Design review of an antibody Fv against a Streptomyces DUF5063 domain-containing protein

The surface covered by this Fv on the Streptomyces DUF5063 domain-containing protein was made of helices and adjoining loops, where exposed glutamates and aspartates lay among leucine, proline and aromatic side chains. All structures and binding outcomes described here were computed predictions, and none was measured in an experiment.

Target sequence: MADHGDRERFLDLGETVLGMLGYLRELLLDLPIPVSLPDFVGEDGPNHEAVIALDRARHLIEEEPIPEMRQTAYGHLILEWLTAYEMLVLRQLAGPAPWRLDAAQFAIARFTTIAEMIENGELDDDES

Starting Fv: VH: QITLKESGPTLVKPTQTLTLTCTFSGFSLSKTGDRASWIRQPPGKALEWLASIRSYGSNYNNPSLKSRLTVTKDTSKNQVVLTMTNMDPVDTATYYCARRPMNLKNPNYLDIWGQGTLVTVSS VL: DIQMTQSPSSLSTSVGDRVTITCRASQDTYSSLAWYQQKPGKAPKLLIYAGGSLQSGVASRFSGSGSGTDFTFTISSLQPEDVATYFCQQKRGYYITFGQGTKLEIK

Predicted complex (target, then binder):
Amino acid sequence: MADHGDRERFLDLGETVLGMLGYLRELLLDLPIPVSLPDFVGEDGPNHEAVIALDRARHLIEEEPIPEMRQTAYGHLILEWLTAYEMLVLRQLAGPAPWRLDAAQFAIARFTTIAEMIENGELDDDES
Amino acid sequence: QITLKESGPTLVKPTQTLTLTCTFSGFSLSKTGDRASWIRQPPGKALEWLASIRSYGSNYNNPSLKSRLTVTKDTSKNQVVLTMTNMDPVDTATYYCARRPMNLKNPNYLDIWGQGTLVTVSS
Amino acid sequence: DIQMTQSPSSLSTSVGDRVTITCRASQDTYSSLAWYQQKPGKAPKLLIYAGGSLQSGVASRFSGSGSGTDFTFTISSLQPEDVATYFCQQKRGYYITFGQGTKLEIK
């Protein structure tokens, strides 16, 4: 009975995480030196190659000619995505637990806050 | 309610430069957050993507036209501007601007289009 | 880079019929495909995004499915107001590519 609600929540969070990956892909393509992520599409969603590519992108971002605050924000977006993704994978491997979906949702909330700051121009460097 | 409107000349002579303006209403463009694209459609023919604004770096243009196209964003005027050089009668088309939202779910579609403006290129 | 092969190029059927239009991408883009309706003299209108998600305010008789390189757009029961040209569209990297269109008419 609790498993029905947990499974529905798991599937919903998984769809959200896939959408967030699409956002990250476009954000990274917008960089002055574009960072391309491999296609992640498979029957099971993101794969191990996607995780490796995102970790590599975190380090490449530190070399981009953009403000340090932007570099930090992009790195945090990737870490929050990885956090949410890893909680969902762990829930699938080790079974449901109350904190796993809560932790994933908390990471999604932090990701969303950072993404909104970026899209609202709040991290633009217009003072020198 | 967000709307887009194309404006500019409707008749251009061959070799002239076309400048079209897309004006956004119902929200403010930001320097890095909003994306816009220009698309054209010759009468009775398919849609052809021309160019898109990027947040950083050079804007990206259709490779078959790239040297002829310049797209700029002016956030103070809430506008995106297309400039296309060396116009030819084959460039006669309806020109549209469209918004590509950067939302957290899916950023790869054009959700709001302007009404379009017909540009005729003839002597 | 990416070519979109849309078929058929035109289609004439009866009210109430099921309509199927296909779009094939030359490269695997996995669910990065949208469908638009364009009536004569009007701008395109987004119907389906992300391969199968229905845009707000769009009738439920419209649907999309598929993944990878092969996508299908369906009208479950054709209505008179559905006479239009339909386009698929994808974006991979910076490139936005449209299908050539399918002109739909009523017999």

Numbering is sequential along each chain and follows no antibody scheme. Binder residues are marked VH or VL.

In the starting model, VH Arg100 and VL Lys91 formed salt bridges with target Glu26, VH Arg35 with target Asp30 and Glu119, and VL Arg92 with target Asp39. In CDR-H3, VH Met102, Leu104 and Pro107 gathered around target Tyr23. VH Tyr56 rested against target Leu31, Pro32 and Ile66 and hydrogen-bonded to target Arg70. Each variant was made from the best design up to that point, the incumbent, and compared with it.

Variant 1. Per the model, binding after VH Ser55Arg/Asn108Leu moved upward from the starting design, and this variant became the incumbent. In CDR-H2, VH Ser55 had hydrogen-bonded to target Asp30. The longer arginine reached target Asp124 to form a salt bridge and lay against target Arg70 despite their like charges. In CDR-H3, leucine settled against target Glu26, which the asparagine had only grazed. Elsewhere, VL Tyr30 gained a hydrogen bond to target Asp39, while VH Thr32 lost its packing against target Arg70 and its hydrogen bond to target Asp124. Either substitution could have supplied the gain.

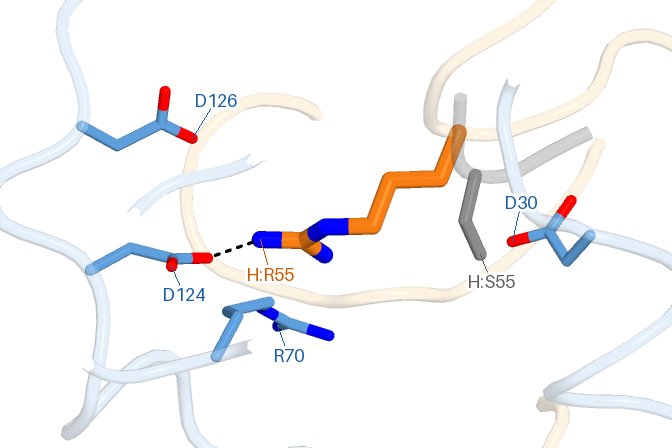
VH Ser55Arg beside target Asp30, Arg70 and Asp124, with the old side chain gray, the new one orange and target residues blue. Only one of the repeated predictions is pictured each time, with dashes for its possible hydrogen bonds; the description keeps to bonds found in a majority of the models.

Variant 2. With VL Gln55Glu/Tyr94Ser, predicted recognition of the target deteriorated, and the incumbent stayed. VL Tyr94 in CDR-L3 had hydrogen-bonded to the backbone of target Leu29 and covered both that residue and target Pro34. Serine only brushed the leucine. VL position 55 had no stable contact in either form, so loss of the tyrosine was the likelier cause.

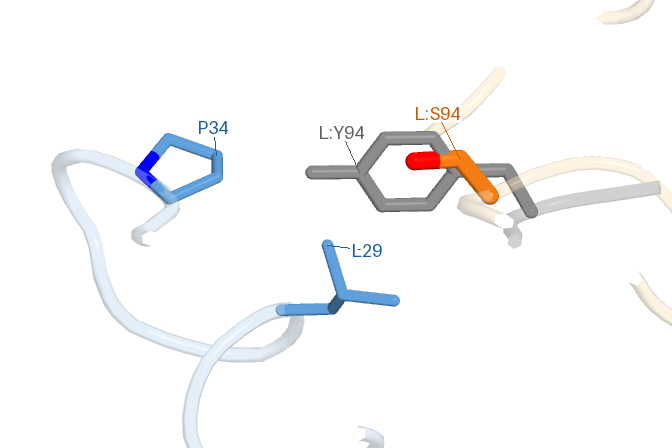
VL Tyr94Ser beside target Leu29 and Pro34.

Variant 3. The VH Arg54Trp/VL Arg92His variant was predicted to be a far weaker binder than the incumbent and was dropped. VH Arg54 had donated hydrogen bonds to the backbone of target Leu29 and Leu31, and VL Arg92 had paired with target Asp39. The variant could not be placed reliably on the target. A bulky indole may have fitted poorly, or the mostly neutral histidine may have cost an important salt bridge.

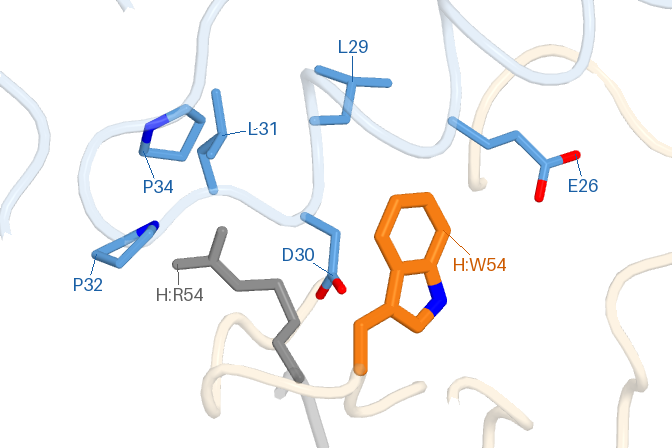
VH Arg54Trp near target Leu29, Asp30, Leu31 and Pro32.

Variant 4. Modelled binding after VH Tyr60Phe/VL Gly93Asn moved neither up nor down appreciably, and neither substitution was kept. VH position 60 made no lasting contact with or without its hydroxyl. VL Asn93 skimmed target Glu26 and Leu29, as glycine had, and just reached target Ser36. VH Met102 lost its contact with target Leu27 at no evident net cost.

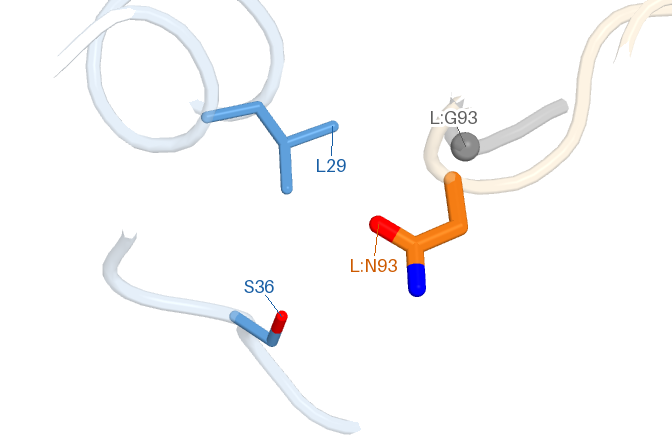
VL Gly93Asn near target Leu29 and Ser36.

Variant 5. Once VH Arg100His/VL Tyr30Ile was made, computed recognition deteriorated, leaving the incumbent in place. The shorter histidine lost the arginine's salt bridge to target Glu26 and found no other stable partner. VL Tyr30 had lain against target Asp39 and hydrogen-bonded to it, whereas isoleucine, with no polar group, made only glancing contact there and at target Arg25 and Val41. A new salt bridge from VH Arg35 to target Glu26 apparently did not offset these losses.

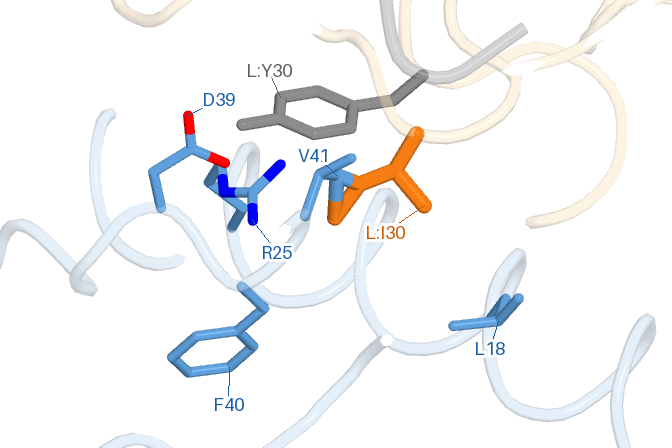
VL Tyr30Ile among target Arg25, Asp39 and Val41.

Variant 6. The VH Met102Arg/VL Gly93His variant was a much weaker predicted binder than the incumbent and was discarded. VH Met102 had nestled against target Glu26 and Leu27, while VL Gly93 made only marginal contact. No dependable complex emerged. Despite the acidic residues nearby, arginine may have been unsuited to a site filled by an uncharged side chain, though the histidine could also have contributed.

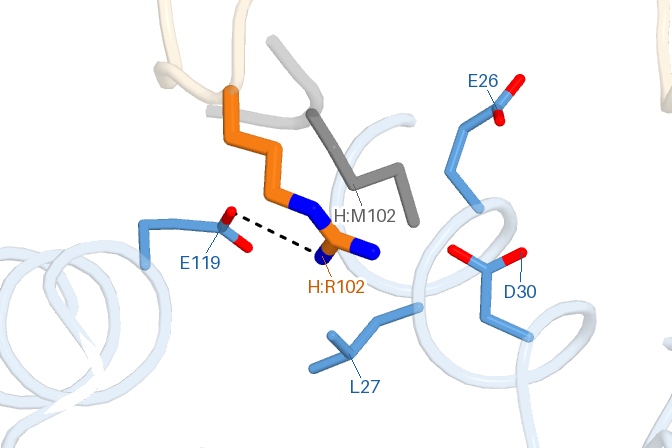
VH Met102Arg with target Glu26, Leu27, Asp30 and Glu119.

Variant 7. In the model, binding after VH Met102Gly/VL Lys91Thr moved sharply downward, and the incumbent was retained. Glycine removed the side chain that had rested on target Glu26 and Leu27, and threonine removed the charge that VL Lys91 had offered the same glutamate. The new binding geometry was uncertain, but both substitutions plausibly loosened the hold on this helix.

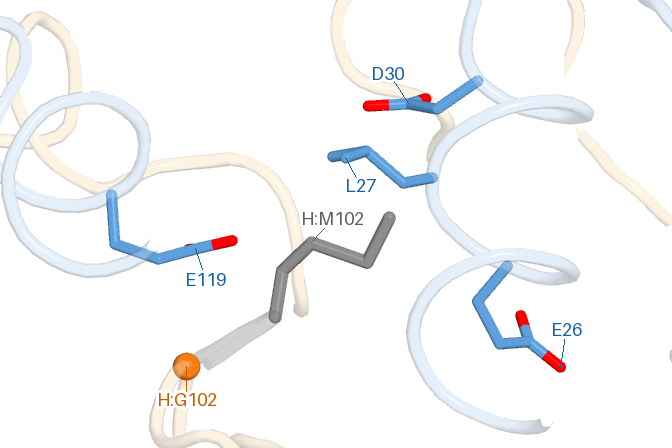
VH Met102Gly with target Glu26, Leu27, Asp30 and Glu119.

Variant 8. With VH Arg100Tyr/VL Gly93Tyr, recognition was predicted to deteriorate, and the pair was not carried forward. VH Tyr100 replaced the salt bridge to target Glu26 with a hydrogen bond, and VH Arg35 again paired with that glutamate. VL Tyr93 merely brushed target Glu26, Leu29 and Ser36. VH Arg55 no longer lay against target Arg70, and VL Tyr30 lost its hydrogen bond to target Asp39. Together with variant 5, this suggested a preference for positive charge at VH position 100, although neither variant isolated it.

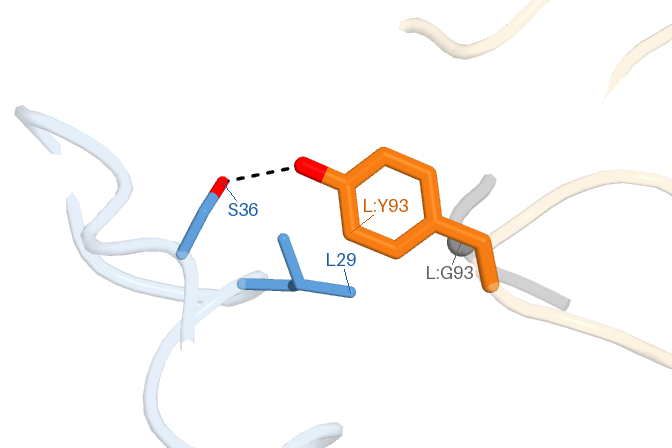
VL Gly93Tyr near target Leu29 and Ser36.

Variant 9. The VH Tyr56Phe/VL Gly93Trp variant was modelled as a far weaker binder than the incumbent and was set aside. It gave no trustworthy arrangement to inspect. Phenylalanine preserved the ring that had covered target Pro32 and Ile66 but lacked the hydroxyl, while tryptophan put a large ring where glycine had sat close to target Glu26 and Leu29. Since asparagine had been tolerated at VL position 93, excess bulk was a plausible cause, but the missing hydroxyl could not be excluded.

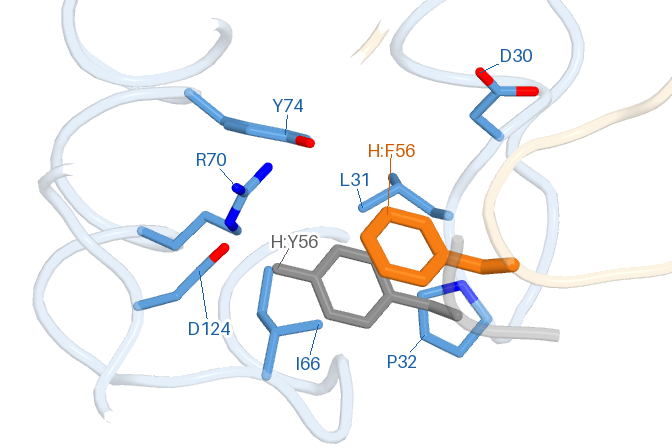
VH Tyr56Phe among target Leu31, Pro32, Ile66 and Arg70.

Variant 10. Per the model, binding after VH Arg54Ser/Asn103Thr stayed about level with the incumbent, which remained. Serine gave up the backbone hydrogen bonds to target Leu29 and Leu31 and scarcely reached target Asp30. VH Asn103 had grazed target Tyr23, whereas threonine sat against target Glu119. VH Arg35 also gained packing against target Asp30, and VH Tyr56 against target Leu31. Either the lost bonds mattered little or the new packing balanced them.

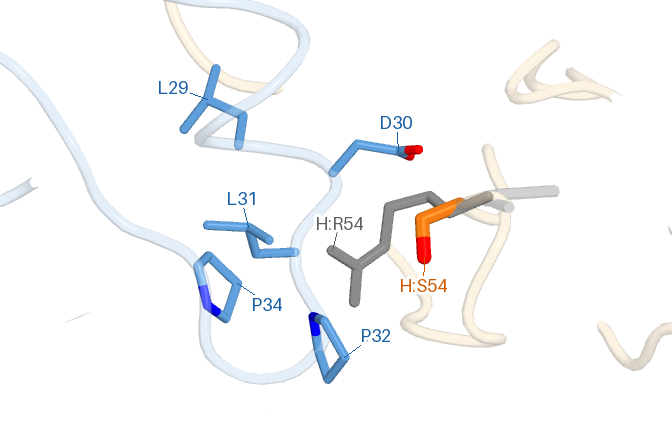
VH Arg54Ser near target Leu29, Asp30 and Leu31.

Variant 11. When VH Met102Leu/VL Tyr94Ser was made, predicted recognition deteriorated severely, and the incumbent stood. The original residues had contacted target Glu26, Leu27, Leu29 and Pro34, and their replacements could not be located with confidence. VL Tyr94Ser had accompanied a smaller decline in variant 2, which suggested that the leucine added harm. Although hydrophobic, its branched side chain may not have fitted where flexible methionine did.

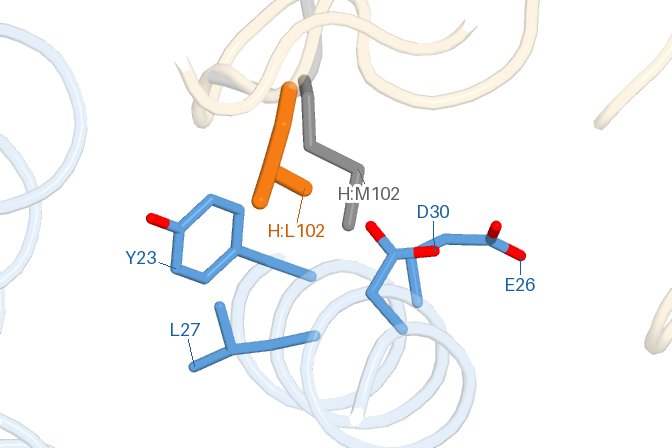
VH Met102Leu with target Tyr23, Glu26, Leu27 and Asp30.

Variant 12. The VH Arg55Trp/Leu108Asp variant was computed to be a far weaker binder than the incumbent and was dropped. With no reliable complex, the explanation rested on chemistry. Tryptophan could not keep the salt bridge to target Asp124, and aspartate introduced a negative charge where leucine had lain against target Glu26. Both lost attraction and new repulsion were plausible.

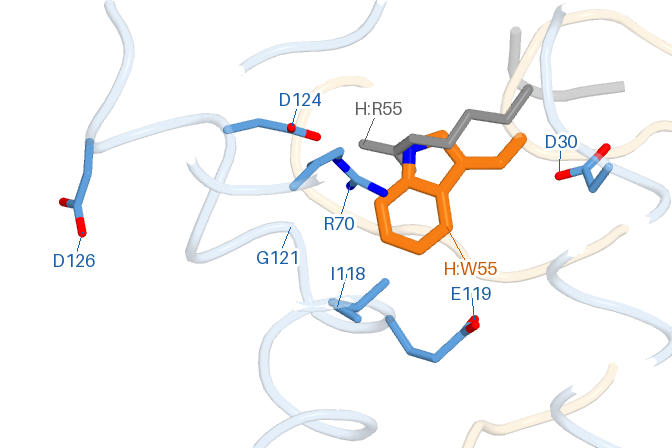
VH Arg55Trp near target Asp30, Arg70, Glu119 and Asp124.

Variant 13. Modelled binding after VH Ser30Asp/Asn103Thr moved upward, and this variant became the incumbent. As in variant 10, the change to threonine traded a faint contact with target Tyr23 for packing against target Glu119, this time with VH Arg54 intact. VH position 30 in CDR-H1 had no stable contact as serine or aspartate. The threonine offered the visible explanation, but an indirect effect of the aspartate remained possible.

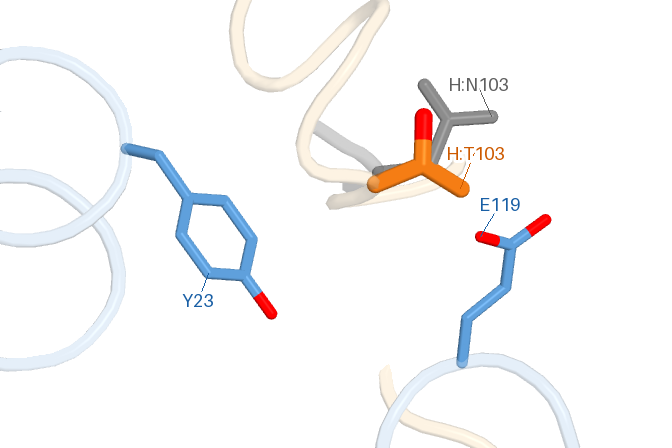
VH Asn103Thr with target Tyr23 and Glu119.

Variant 14. With VH Met102Gly/VL Tyr94Ser, computed recognition fell far below that of the new incumbent, which was kept. The substitutions removed the methionine that lay on target Glu26 and Leu27 and the tyrosine that covered target Leu29 and bonded to its backbone. The model settled on no convincing placement. As in variant 11, the decline exceeded that of variant 2, again pointing to a contribution from VH position 102.

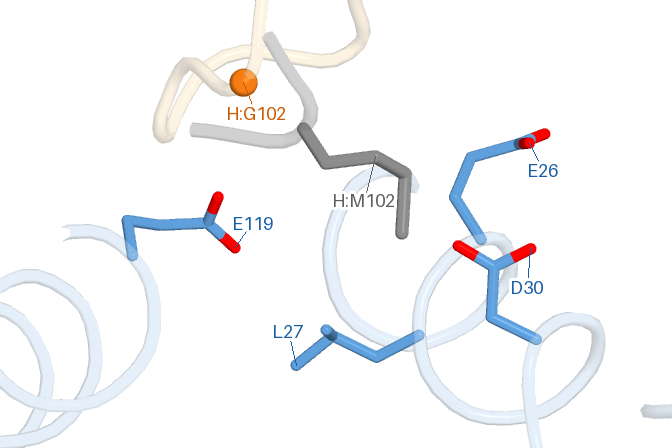
VH Met102Gly beside target Glu26, Leu27, Asp30 and Glu119.

Variant 15. The VH Gly33Leu/Lys105Glu variant was expected to bind far more weakly than the incumbent and was discarded. Neither original residue had a stable target contact and the new complex was uncertain, so contacts did not explain the result. Leucine might have distorted CDR-H1, or the charge reversal in CDR-H3 might have been unfavorable near an acidic surface.

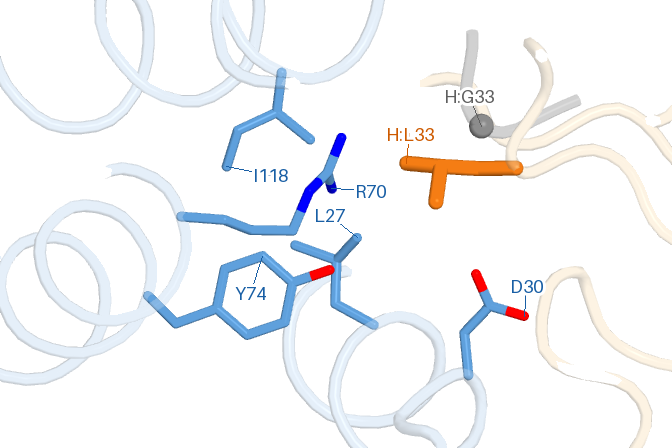
VH Gly33Leu near target Leu27, Asp30, Arg70 and Tyr74.

Variant 16. Per the model, binding after VH Thr32Ser/Met102Gly moved steeply downward, and the incumbent was unchanged. VH Thr32 had only skimmed target Glu119, Gly121 and Asp124, and serine was a conservative replacement. No credible binding geometry was obtained, but loss of the methionine against target Glu26 and Leu27 was the likelier cause, perhaps compounded by a more flexible CDR-H3.

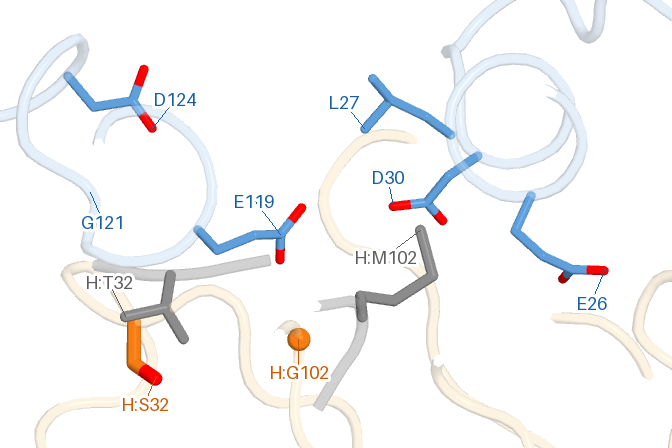
VH Thr32Ser/Met102Gly with target Glu26, Leu27, Glu119, Gly121 and Asp124.

The best design overall was variant 13, which carried VH Ser30Asp/Ser55Arg/Asn103Thr/Asn108Leu and an unchanged VL. Its predicted binding was far better than that of the starting Fv, and its interface was modelled with moderate confidence.

Final Fv: VH: QITLKESGPTLVKPTQTLTLTCTFSGFSLDKTGDRASWIRQPPGKALEWLASIRRYGSNYNNPSLKSRLTVTKDTSKNQVVLTMTNMDPVDTATYYCARRPMTLKNPLYLDIWGQGTLVTVSS VL: DIQMTQSPSSLSTSVGDRVTITCRASQDTYSSLAWYQQKPGKAPKLLIYAGGSLQSGVASRFSGSGSGTDFTFTISSLQPEDVATYFCQQKRGYYITFGQGTKLEIK

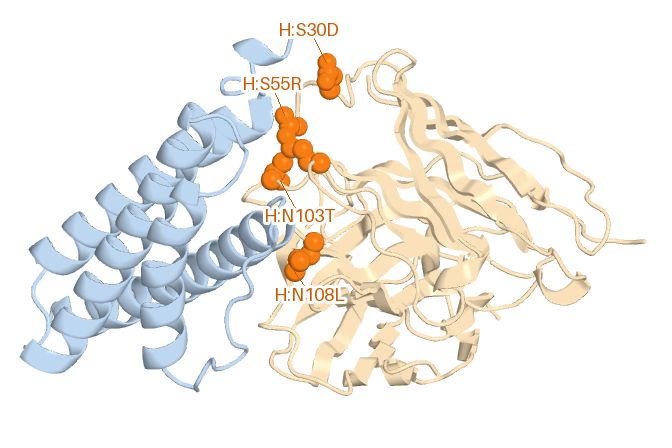
The final complex, with the target pale blue, the binder pale orange and the side chains that differ from the start as orange spheres.

The predictions favored a binder that met this target's acidic residues with positive charges: VH Arg100 and VL Lys91 at target Glu26, VH Arg35 at target Asp30, VL Arg92 at target Asp39, and VH Arg55 at target Asp124. They also favored uncharged packing from CDR-H3, with VH Met102 on target Glu26 and Leu27, VH Thr103 on target Glu119, and VH Leu108 on target Glu26. VH Leu104 lay among target Met20, Tyr23, Phe111, Thr112 and Ala115, and VH Pro107 against target Tyr23 and Glu26, though neither was varied. Tyrosines combined packing with hydrogen bonding at VL position 94, beside target Leu29, and at VH position 56, beside target Pro32, Ile66 and Arg70, while VL Tyr30 covered target Asp39.

The predictions weighed most consistently against replacing VH Met102, since every variant with arginine, glycine or leucine there fared far worse. They also disfavored variants that shortened VL Tyr94, removed salt-bridging charges, made VH position 105 or 108 acidic, or put bulky side chains at VH positions 33, 54 and 55 or VL position 93. Because substitutions always came in pairs, each of these single-position preferences remained an inference.